Reading side-chain replacements in a minibinder for guanylate kinase

The target is guanylate kinase from Bacillota, an enzyme that transfers a phosphate from ATP to GMP. The site spans helices, strands and loops, mixing charged side chains such as those of lysine and arginine with small hydrophobic patches.

Target sequence: MHYNFTMIILVGASASGKTATALKLASKFNLSKAVTSTTRQKRIGECDGVDYFFISKEEFLKRKENNEFVETTIYNNNYYGCGINQVADDKIIVLDPNGLHAFLKLKNRHVVSFLILCDEKKRKERMYSRGDKEEKIVERLRNDVNDFDNKKIGKTDFVVDTSNLSIEETADKIYELYIDKIKSN

Starting binder, 64 residues: MSNIDPYDERYDLEMALVHVERILSRLEEMLAEAIRNGDKKAAEETLEAYFDKQQDRQDILNML

Predicted starting complex, target first:
């Protein structure tokens, strides 16, 4: 049986545990993060092909013209983008809703998307324990209501409520749902 | 001078923090190596990069 699914996508509000879950999935199930390409110069301590693919502006624009990026952005005269070649087996990516939309438009690549839900009280507690400033916590919670409204996100393949799950339990559930999805055709 | 990549801000500041902390860990290893080898120039460059990246870490923490 052929499996046509290539990547796990996580989306969720601030402090939902999506980042910790992605790291747990990667370590436990030997998955890796998709790597962004950029035109900015590599800095001391960075590794090409690990932190970013560092490419020339000419090469970036050529690949963009050939539709070889899922999405791109420009910052401080430098380009950033996730290559379509990064949408592959054994990959994980954490995205905001706009990033999710760009990945869902892909053809010939099947992604499995998960919306990570966590109750607001638990997320607020995580933000405080992390040392986030109160004015940012308030702003973040307000923006998350707007950004993760059902109308704005659209449909993900799965919705996982993690309010009563540990990070490891969440990662195990996600991986199990992913495997079942790719087996069911 | 600290330079936070817009990719990190677009996707997730929490992942940006993970990324920065990995780079800081590498810089610590590189600094130790430069010191063991007596490479003063590499040590000075690595230490400067380390403090620049620590500023990035603090900027991300302030934005979380």
């Amino acid at each position: 049986m052929h499996y046509n699914f290539t990547m796990i996508i996580l989306v969720g509000a601030s402090a939902s545990g999506k980042t910790a879950t992605a790291l747990k999935l990667a370590s436990k199930f030997n998955l890796s993060k998709a790597v962004t390409s950029t035109t900015r110069q590599k800095r001391i301590g960075e590794c090409d092909g690990v932190d970013y693919f560092f490419i020339s502006k000419e090469e970036f624009l050529k690949r963009k013209e050939n539709n070889e990026f899922v999405e791109t952005t420009i910052y401080n005269n430098n380009y950033y983008g996730c290559g379509i070649n990064q949408v592959a087996d054994d990959k994980i990516i954490v995205l905001d809703p706009n990033g999710l939309h760009a990945f869902l438009k892909l053809k010939n690549r099947h992604v499995v998307s998960f919306l990570i839900l966590c109750d607001e009280k638990k997320r607020k507690e995580r933000m405080y324990s992390r040392g986030d400033k109160e004015e940012k916590i308030v702003e973040r919670l307000r923006n998350d209501v707007n950004d993760f409204d059902n109308k704005k996100i659209g449909k993900t393949d799965f919705v996982v409520d993690t309010s009563n799950l540990s990070i490891e339990e969440t990662a195990d559930k996600i991986y199990e749902l992913y495997i079942d999805k790719i087996k069911s055709n | 001078m600290s330079n936070i990549d817009p990719y990190d801000e677009r996707y997730d500041l929490e992942m940006a923090l993970v990324h920065v902390e990995r780079i800081l860990s590498r810089l610590e290893e590189m600094l130790a190596e430069a010191i063991r080898n007596g490479d003063k120039k590499a040590a000075e460059e690595t230490l400067e990069a380390y403090f620049d990246k620590q500023q990035d870490r603090q900027d991300i923490l302030n934005m979380l």

The binder has an opening loop followed by two helices, and each variant is made from the running best and compared with it. All structures and outcomes here are computed predictions, with no laboratory measurement behind them.

The first variant combines Asp5Arg in the binder's opening loop with Glu14Lys in its first helix, and it ranks far lower. Asp5 had formed salt bridges with the target's Arg40 and Arg43 and hydrogen bonds with its Tyr52 and Tyr80, while Glu14 paired with target Arg130. The variant has no reliable placement. Both replacements put positive charge where arginines were partners, so repulsion is plausible, though this pair cannot apportion the blame.

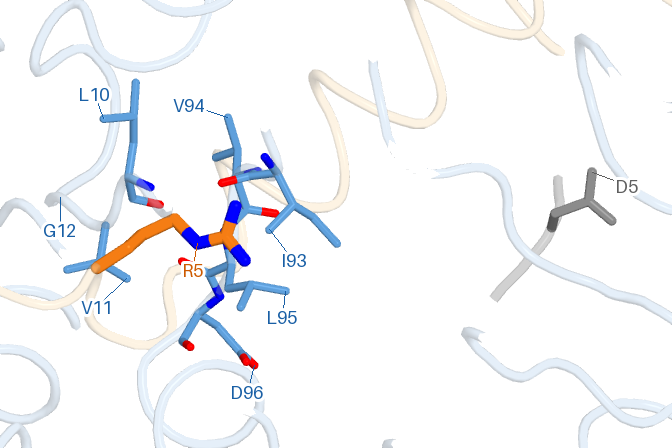
Asp5Arg overlaid on the earlier pose near target Leu10, Val11, Gly12 and Ile93 to Asp96, with the old side chain gray, the new one orange and target residues blue. Here and below, any dashes link polar atoms that lie close in one sampled model; the text follows the consensus of the predictions, so the two can differ.

Met63Ile, at the end of the second helix, leaves the ranking about the same. The methionine's backbone had hydrogen-bonded to target Arg140, which isoleucine only grazes. Elsewhere, binder Ser2 gains a hydrogen bond while Asn3 and Glu14 lose theirs to target Arg43 and Thr19, respectively. The side chain seems to matter little, and Met63 stays.

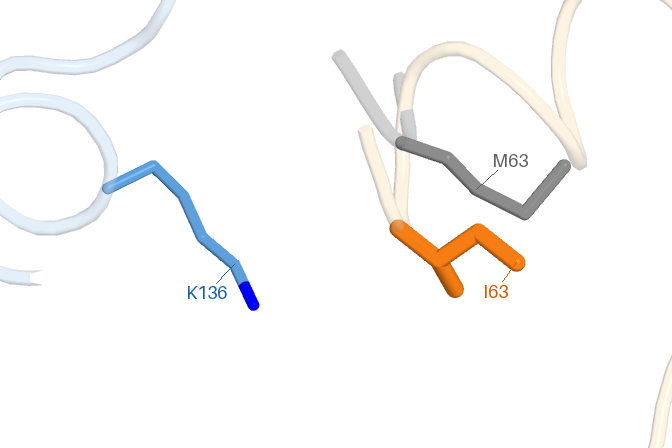
Met63Ile beside target Lys136.

With Asp12Gln in the opening loop, the design ranks far lower. The aspartate had made a salt bridge with target Lys18, hydrogen-bonded to Thr19 and rested against Val94. Glutamine can still form hydrogen bonds, but it is longer and uncharged, which may explain why no dependable pose emerges.

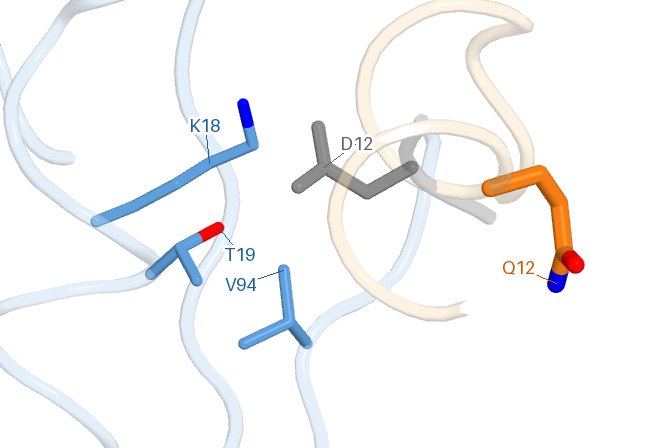
Asp12Gln overlaid on the earlier pose, with target Lys18, Thr19 and Val94.

His19Lys, in the first helix, also ranks far lower. Histidine had lain against target Asp51, so a lysine might seem a natural partner, yet the binder's position becomes uncertain. The target's Lys33 is nearby too and may repel the added positive charge.

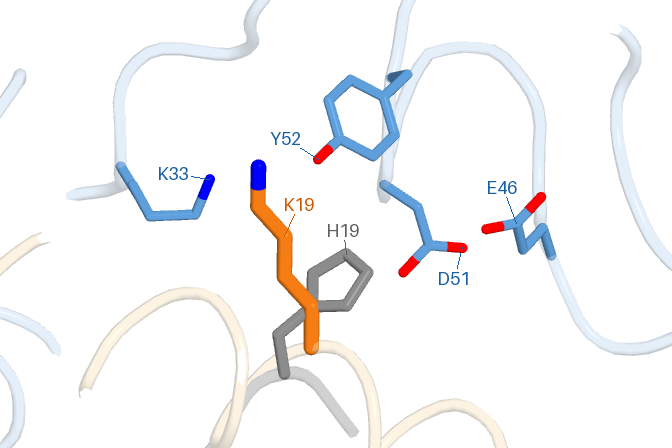
His19Lys overlaid on the earlier pose, with target Lys33, Glu46, Asp51 and Tyr52.

Next comes Glu14Gln, which ranks much lower. Besides its salt bridge to target Arg130, the glutamate had hydrogen-bonded to Thr19 and the backbone of Ala15. Glutamine has nearly the same shape but yields no trustworthy pose, suggesting that the negative charge itself is needed.

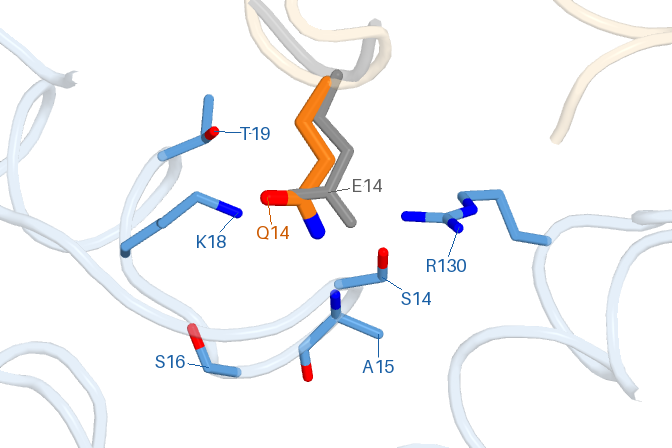
Glu14Gln overlaid on the earlier pose, with target Ser14, Ala15, Ser16, Lys18, Thr19 and Arg130.

His19Met ranks higher and becomes the running best. Where histidine touched target Asp51, methionine lies against both Asp51 and Lys33. A flexible, neutral side chain can probably nestle along their carbon atoms without the repulsion that lysine may have met at this position.

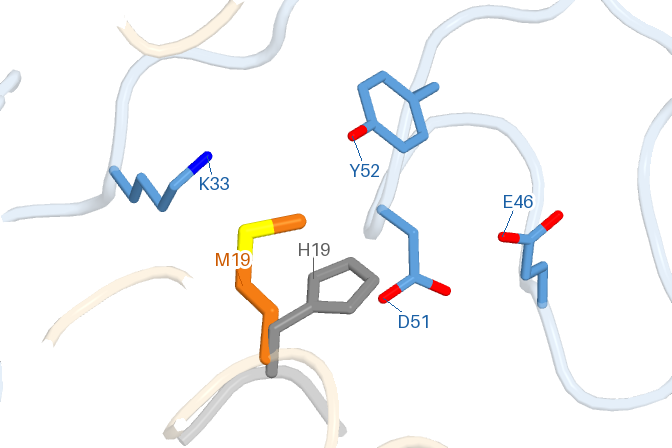
His19Met among target Lys33, Glu46, Asp51 and Tyr52.

Pairing Ser2Asp in the opening loop with Ile23Leu in the first helix gives a design that ranks far lower. The binder adopts a different pose. Ser2 had no lasting contact, and its replacement just brushes target Tyr75 and Asn76. Ile23 had sat against target Gly45, Glu46 and Asp51, whereas leucine finds no steady partner. Isoleucine's branching may fit that loop better, but neither replacement is tested alone.

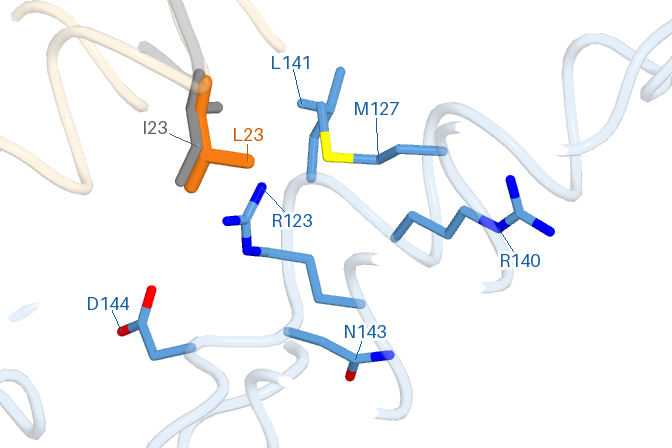
Ile23Leu, with the old binder overlaid on the new pose, near target Arg123, Met127, Arg140, Leu141, Asn143 and Asp144.

Asp12Thr ranks far below the running best. Threonine is short and polar, but it cannot reproduce the aspartate's salt bridge with target Lys18, and the complex has no convincing arrangement. Together with the glutamine result, this suggests that hydrogen bonding alone is not enough.

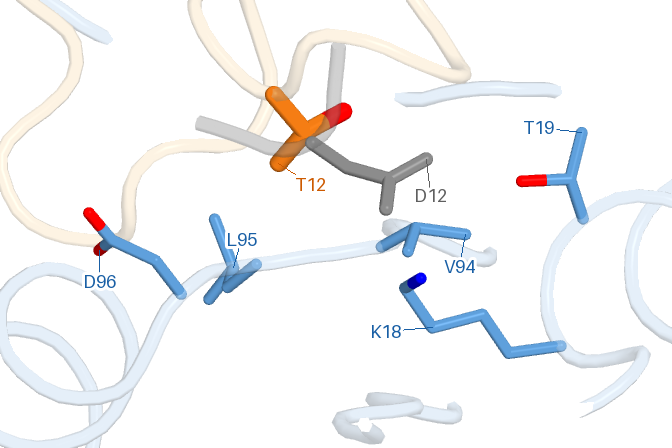
Asp12Thr overlaid on the earlier pose, with target Lys18, Thr19, Val94, Leu95 and Asp96.

At the same position, Asp12Leu ranks far lower as well. Leucine resembles aspartate in outline and could in principle suit target Val94, but it offers nothing polar to Lys18 or Thr19, and the pose is again unresolved. Loss of the negative charge is the likely common cause across these replacements.

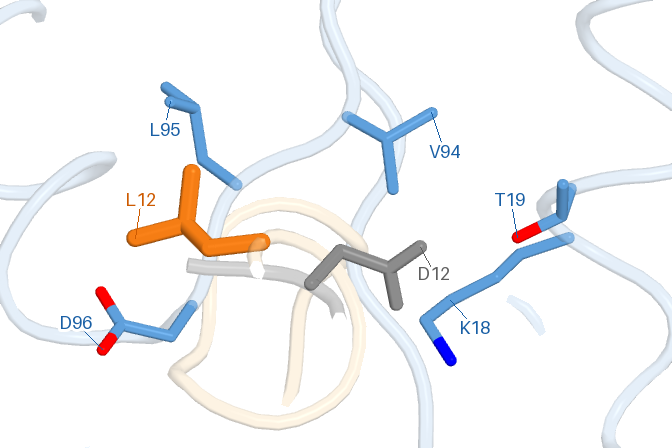
Leucine in place of Asp12, overlaid on the earlier pose, with target Lys18, Thr19 and Val94 to Asp96.

Leu27Ala, in the first helix, drops the design far down the ranking. Leucine had covered target Ile44 and Gly45. Alanine keeps no steady contact and the binder settles differently, so this hydrophobic bulk probably helps hold it against the target's loop.

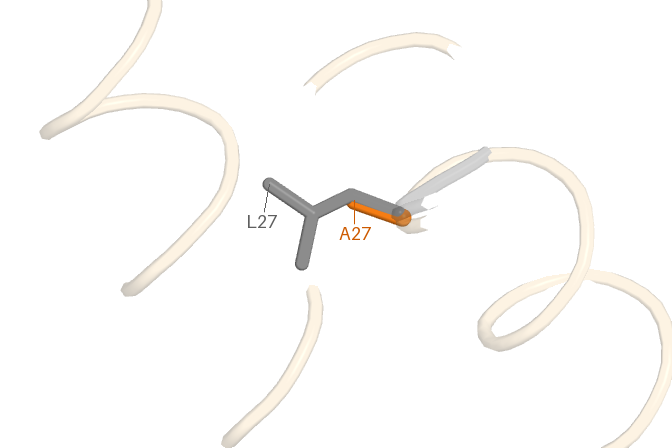
Leu27Ala, with the old binder overlaid on the new pose and no target residue close enough to draw.

The ranking hardly moves with Tyr11Gln in the opening loop. In the running best, the tyrosine only skims target Thr36 and Asp96, so there is apparently little to lose when glutamine makes no lasting contact. Binder Arg26 picks up a contact with target Cys47, but the replacement is not carried forward.

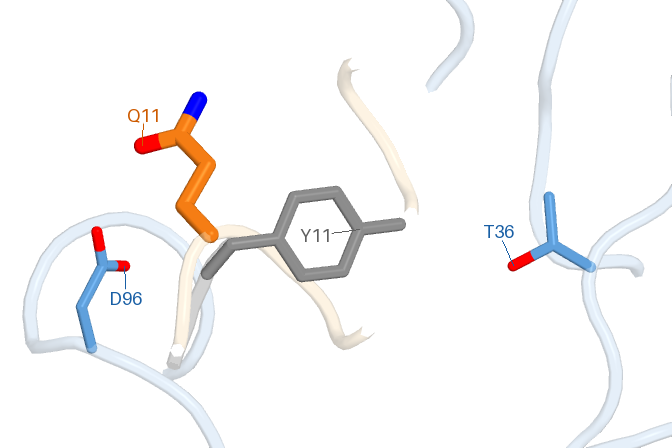
Tyr11Gln with target Thr36 and Asp96.

Arg26Tyr, in the first helix, ranks much lower. Arginine had formed a salt bridge with target Asp51 and a hydrogen bond to the backbone of Gly45. The binder now takes another pose, with tyrosine against target Phe148, Asp149 and Lys152 and hydrogen-bonded to Asp149. These new contacts seem a poor substitute for the original charged anchor.

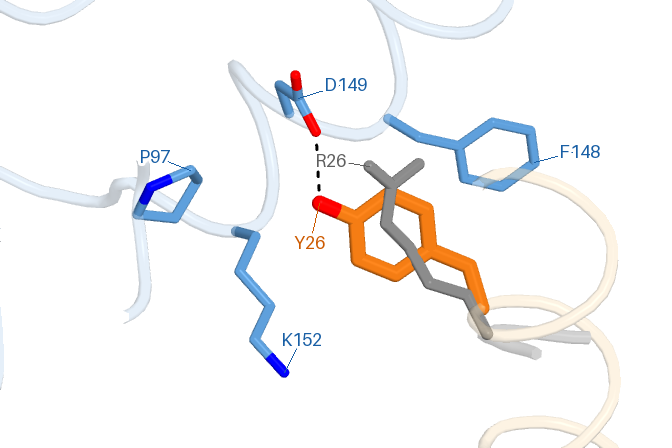
Arg26Tyr, with the old binder overlaid on the new pose, near target Pro97, Phe148, Asp149 and Lys152.

Ile4Phe and Arg10Phe, both in the opening loop, together rank higher, and both enter the running best. Binder position 4 only brushes target Tyr75, before and after. Phe10 gives up the arginine's salt bridge with target Glu71 but keeps its packing against Glu71 and Gly99 and its backbone hydrogen bond with Asp96. Binder Tyr7 also comes to rest on target Tyr52. The contacts do not clearly explain the gain, and neither replacement can be credited alone.

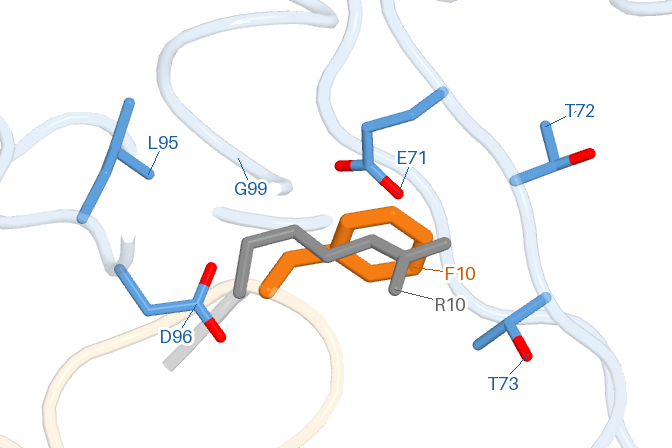
Arg10Phe with target Glu71, Thr72, Thr73, Leu95, Asp96 and Gly99.

Tyr11Glu ranks lower. In this running best, the tyrosine hydrogen-bonds to target Glu71 and lies against Ile93 and Leu95, while glutamate merely grazes Asp96. Negative charge near these acidic residues may be unwelcome. The tyrosine also has more to lose now than when glutamine was tolerated, so charge need not be the whole explanation.

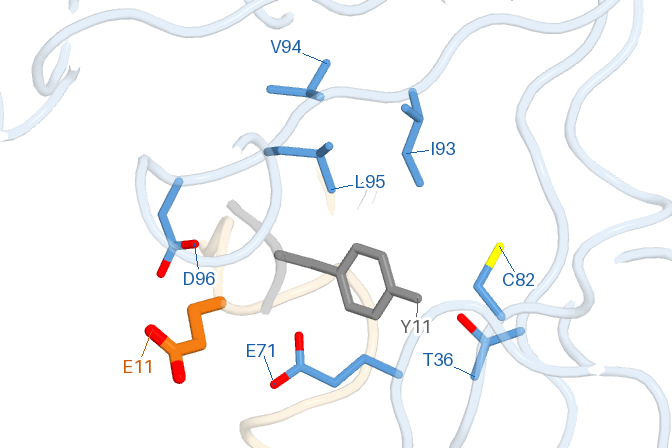
Tyr11Glu with target Thr36, Glu71, Cys82 and Ile93 to Asp96.

On its own, Glu14Lys ranks far lower. The glutamate here pairs with both Lys18 and Arg130 of the target and hydrogen-bonds to the Ala15 backbone. Lysine would face like charges, and no reliable pose results. As with glutamine, the likely problem is losing the carboxylate. This replacement could have been enough to sink the first variant, which leaves Asp5Arg unjudged.

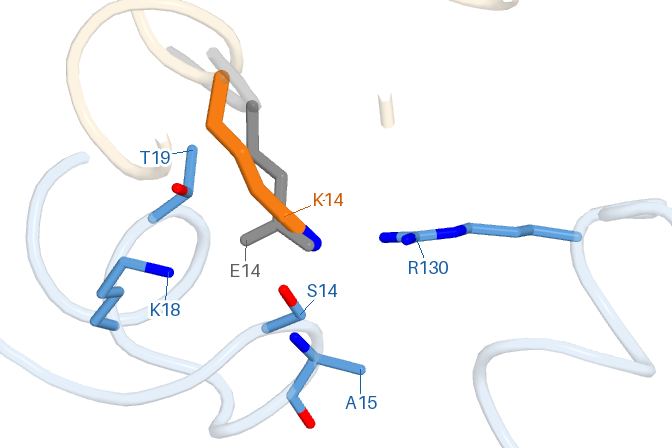
Glu14Lys overlaid on the earlier pose, with target Ser14, Ala15, Lys18, Thr19 and Arg130.

Lys53Trp, in the second helix, ranks higher and is carried forward. Lysine had sat close to the like charge of target Arg43. Tryptophan lies against Arg43 and Glu46 and hydrogen-bonds to the backbone of Ile44, so it probably trades repulsion for a broad contact. Binder Asp56 gains a salt bridge to Arg43, and Glu14 and Met19 regain contacts with target Thr19 and Asp51, respectively. In exchange, binder Asp5 loses its salt bridge to target Arg40, and Phe10 its backbone bond to Asp96.

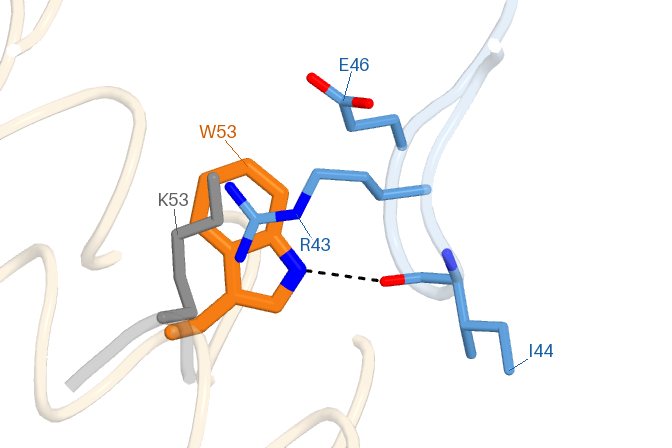
Lys53Trp with target Arg43, Ile44 and Glu46.

Combining Phe4Lys in the opening loop with Asp56Glu in the second helix makes no appreciable difference to the ranking. Lys4, like the phenylalanine, is only lightly in touch with target Tyr75, and it also skims Tyr80. Glu56 preserves the salt bridge with target Arg43. Binder Ile23 gains contact with target Glu46, while Asp5 moves near that residue's like charge. The main interactions appear intact, and neither replacement is kept.

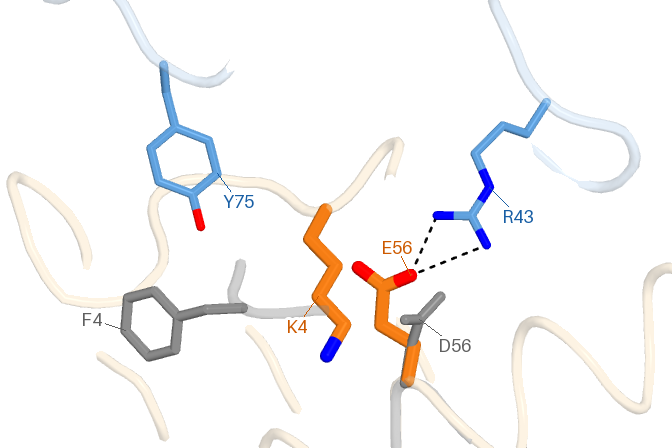
Phe4Lys and Asp56Glu, with the old binder overlaid on the new pose, beside target Arg43 and Tyr75.

The best design overall carries Ile4Phe, Arg10Phe, His19Met and Lys53Trp. It ranks far higher than the start, and its interface is predicted with confidence.

Final binder: MSNFDPYDEFYDLEMALVMVERILSRLEEMLAEAIRNGDKKAAEETLEAYFDWQQDRQDILNML

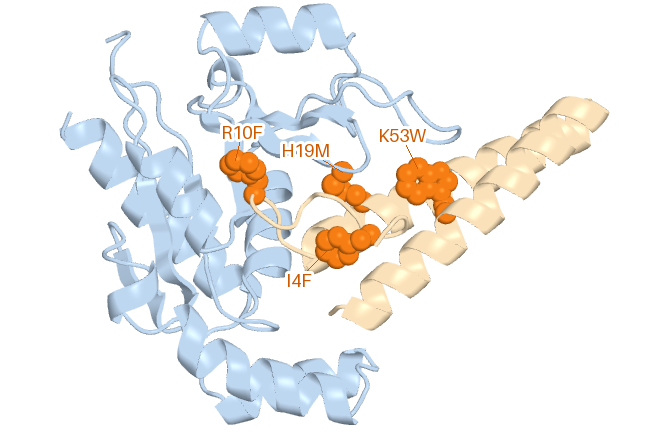
The final complex, with the target pale blue, the binder pale orange and side chains that differ from the start shown as orange spheres.

For this target, the predictions favor acidic side chains at binder positions 12 and 14: aspartate facing target Lys18 and Thr19, and glutamate reaching Lys18, Arg130 and the Ala15 backbone. Along the first helix, they favor neutral methionine at 19 against target Lys33 and Asp51, arginine at 26 paired with Asp51, and a sizeable hydrophobic residue at 27 over Ile44 and Gly45. Binder Met15, Val18 and Ile23 add packing, though none is tested alone. On the second helix, tryptophan at 53 suits target Arg43, Ile44 and Glu46, with an acidic residue at 56 completing the contact to Arg43. Binder positions 4 and 63 appear more forgiving.

The predictions argue against removing the charge at binder positions 12, 14 or 26, shrinking 27 to alanine, putting glutamate at 11, or placing lysine at 14, 19 or 53, where the target already presents positive charge.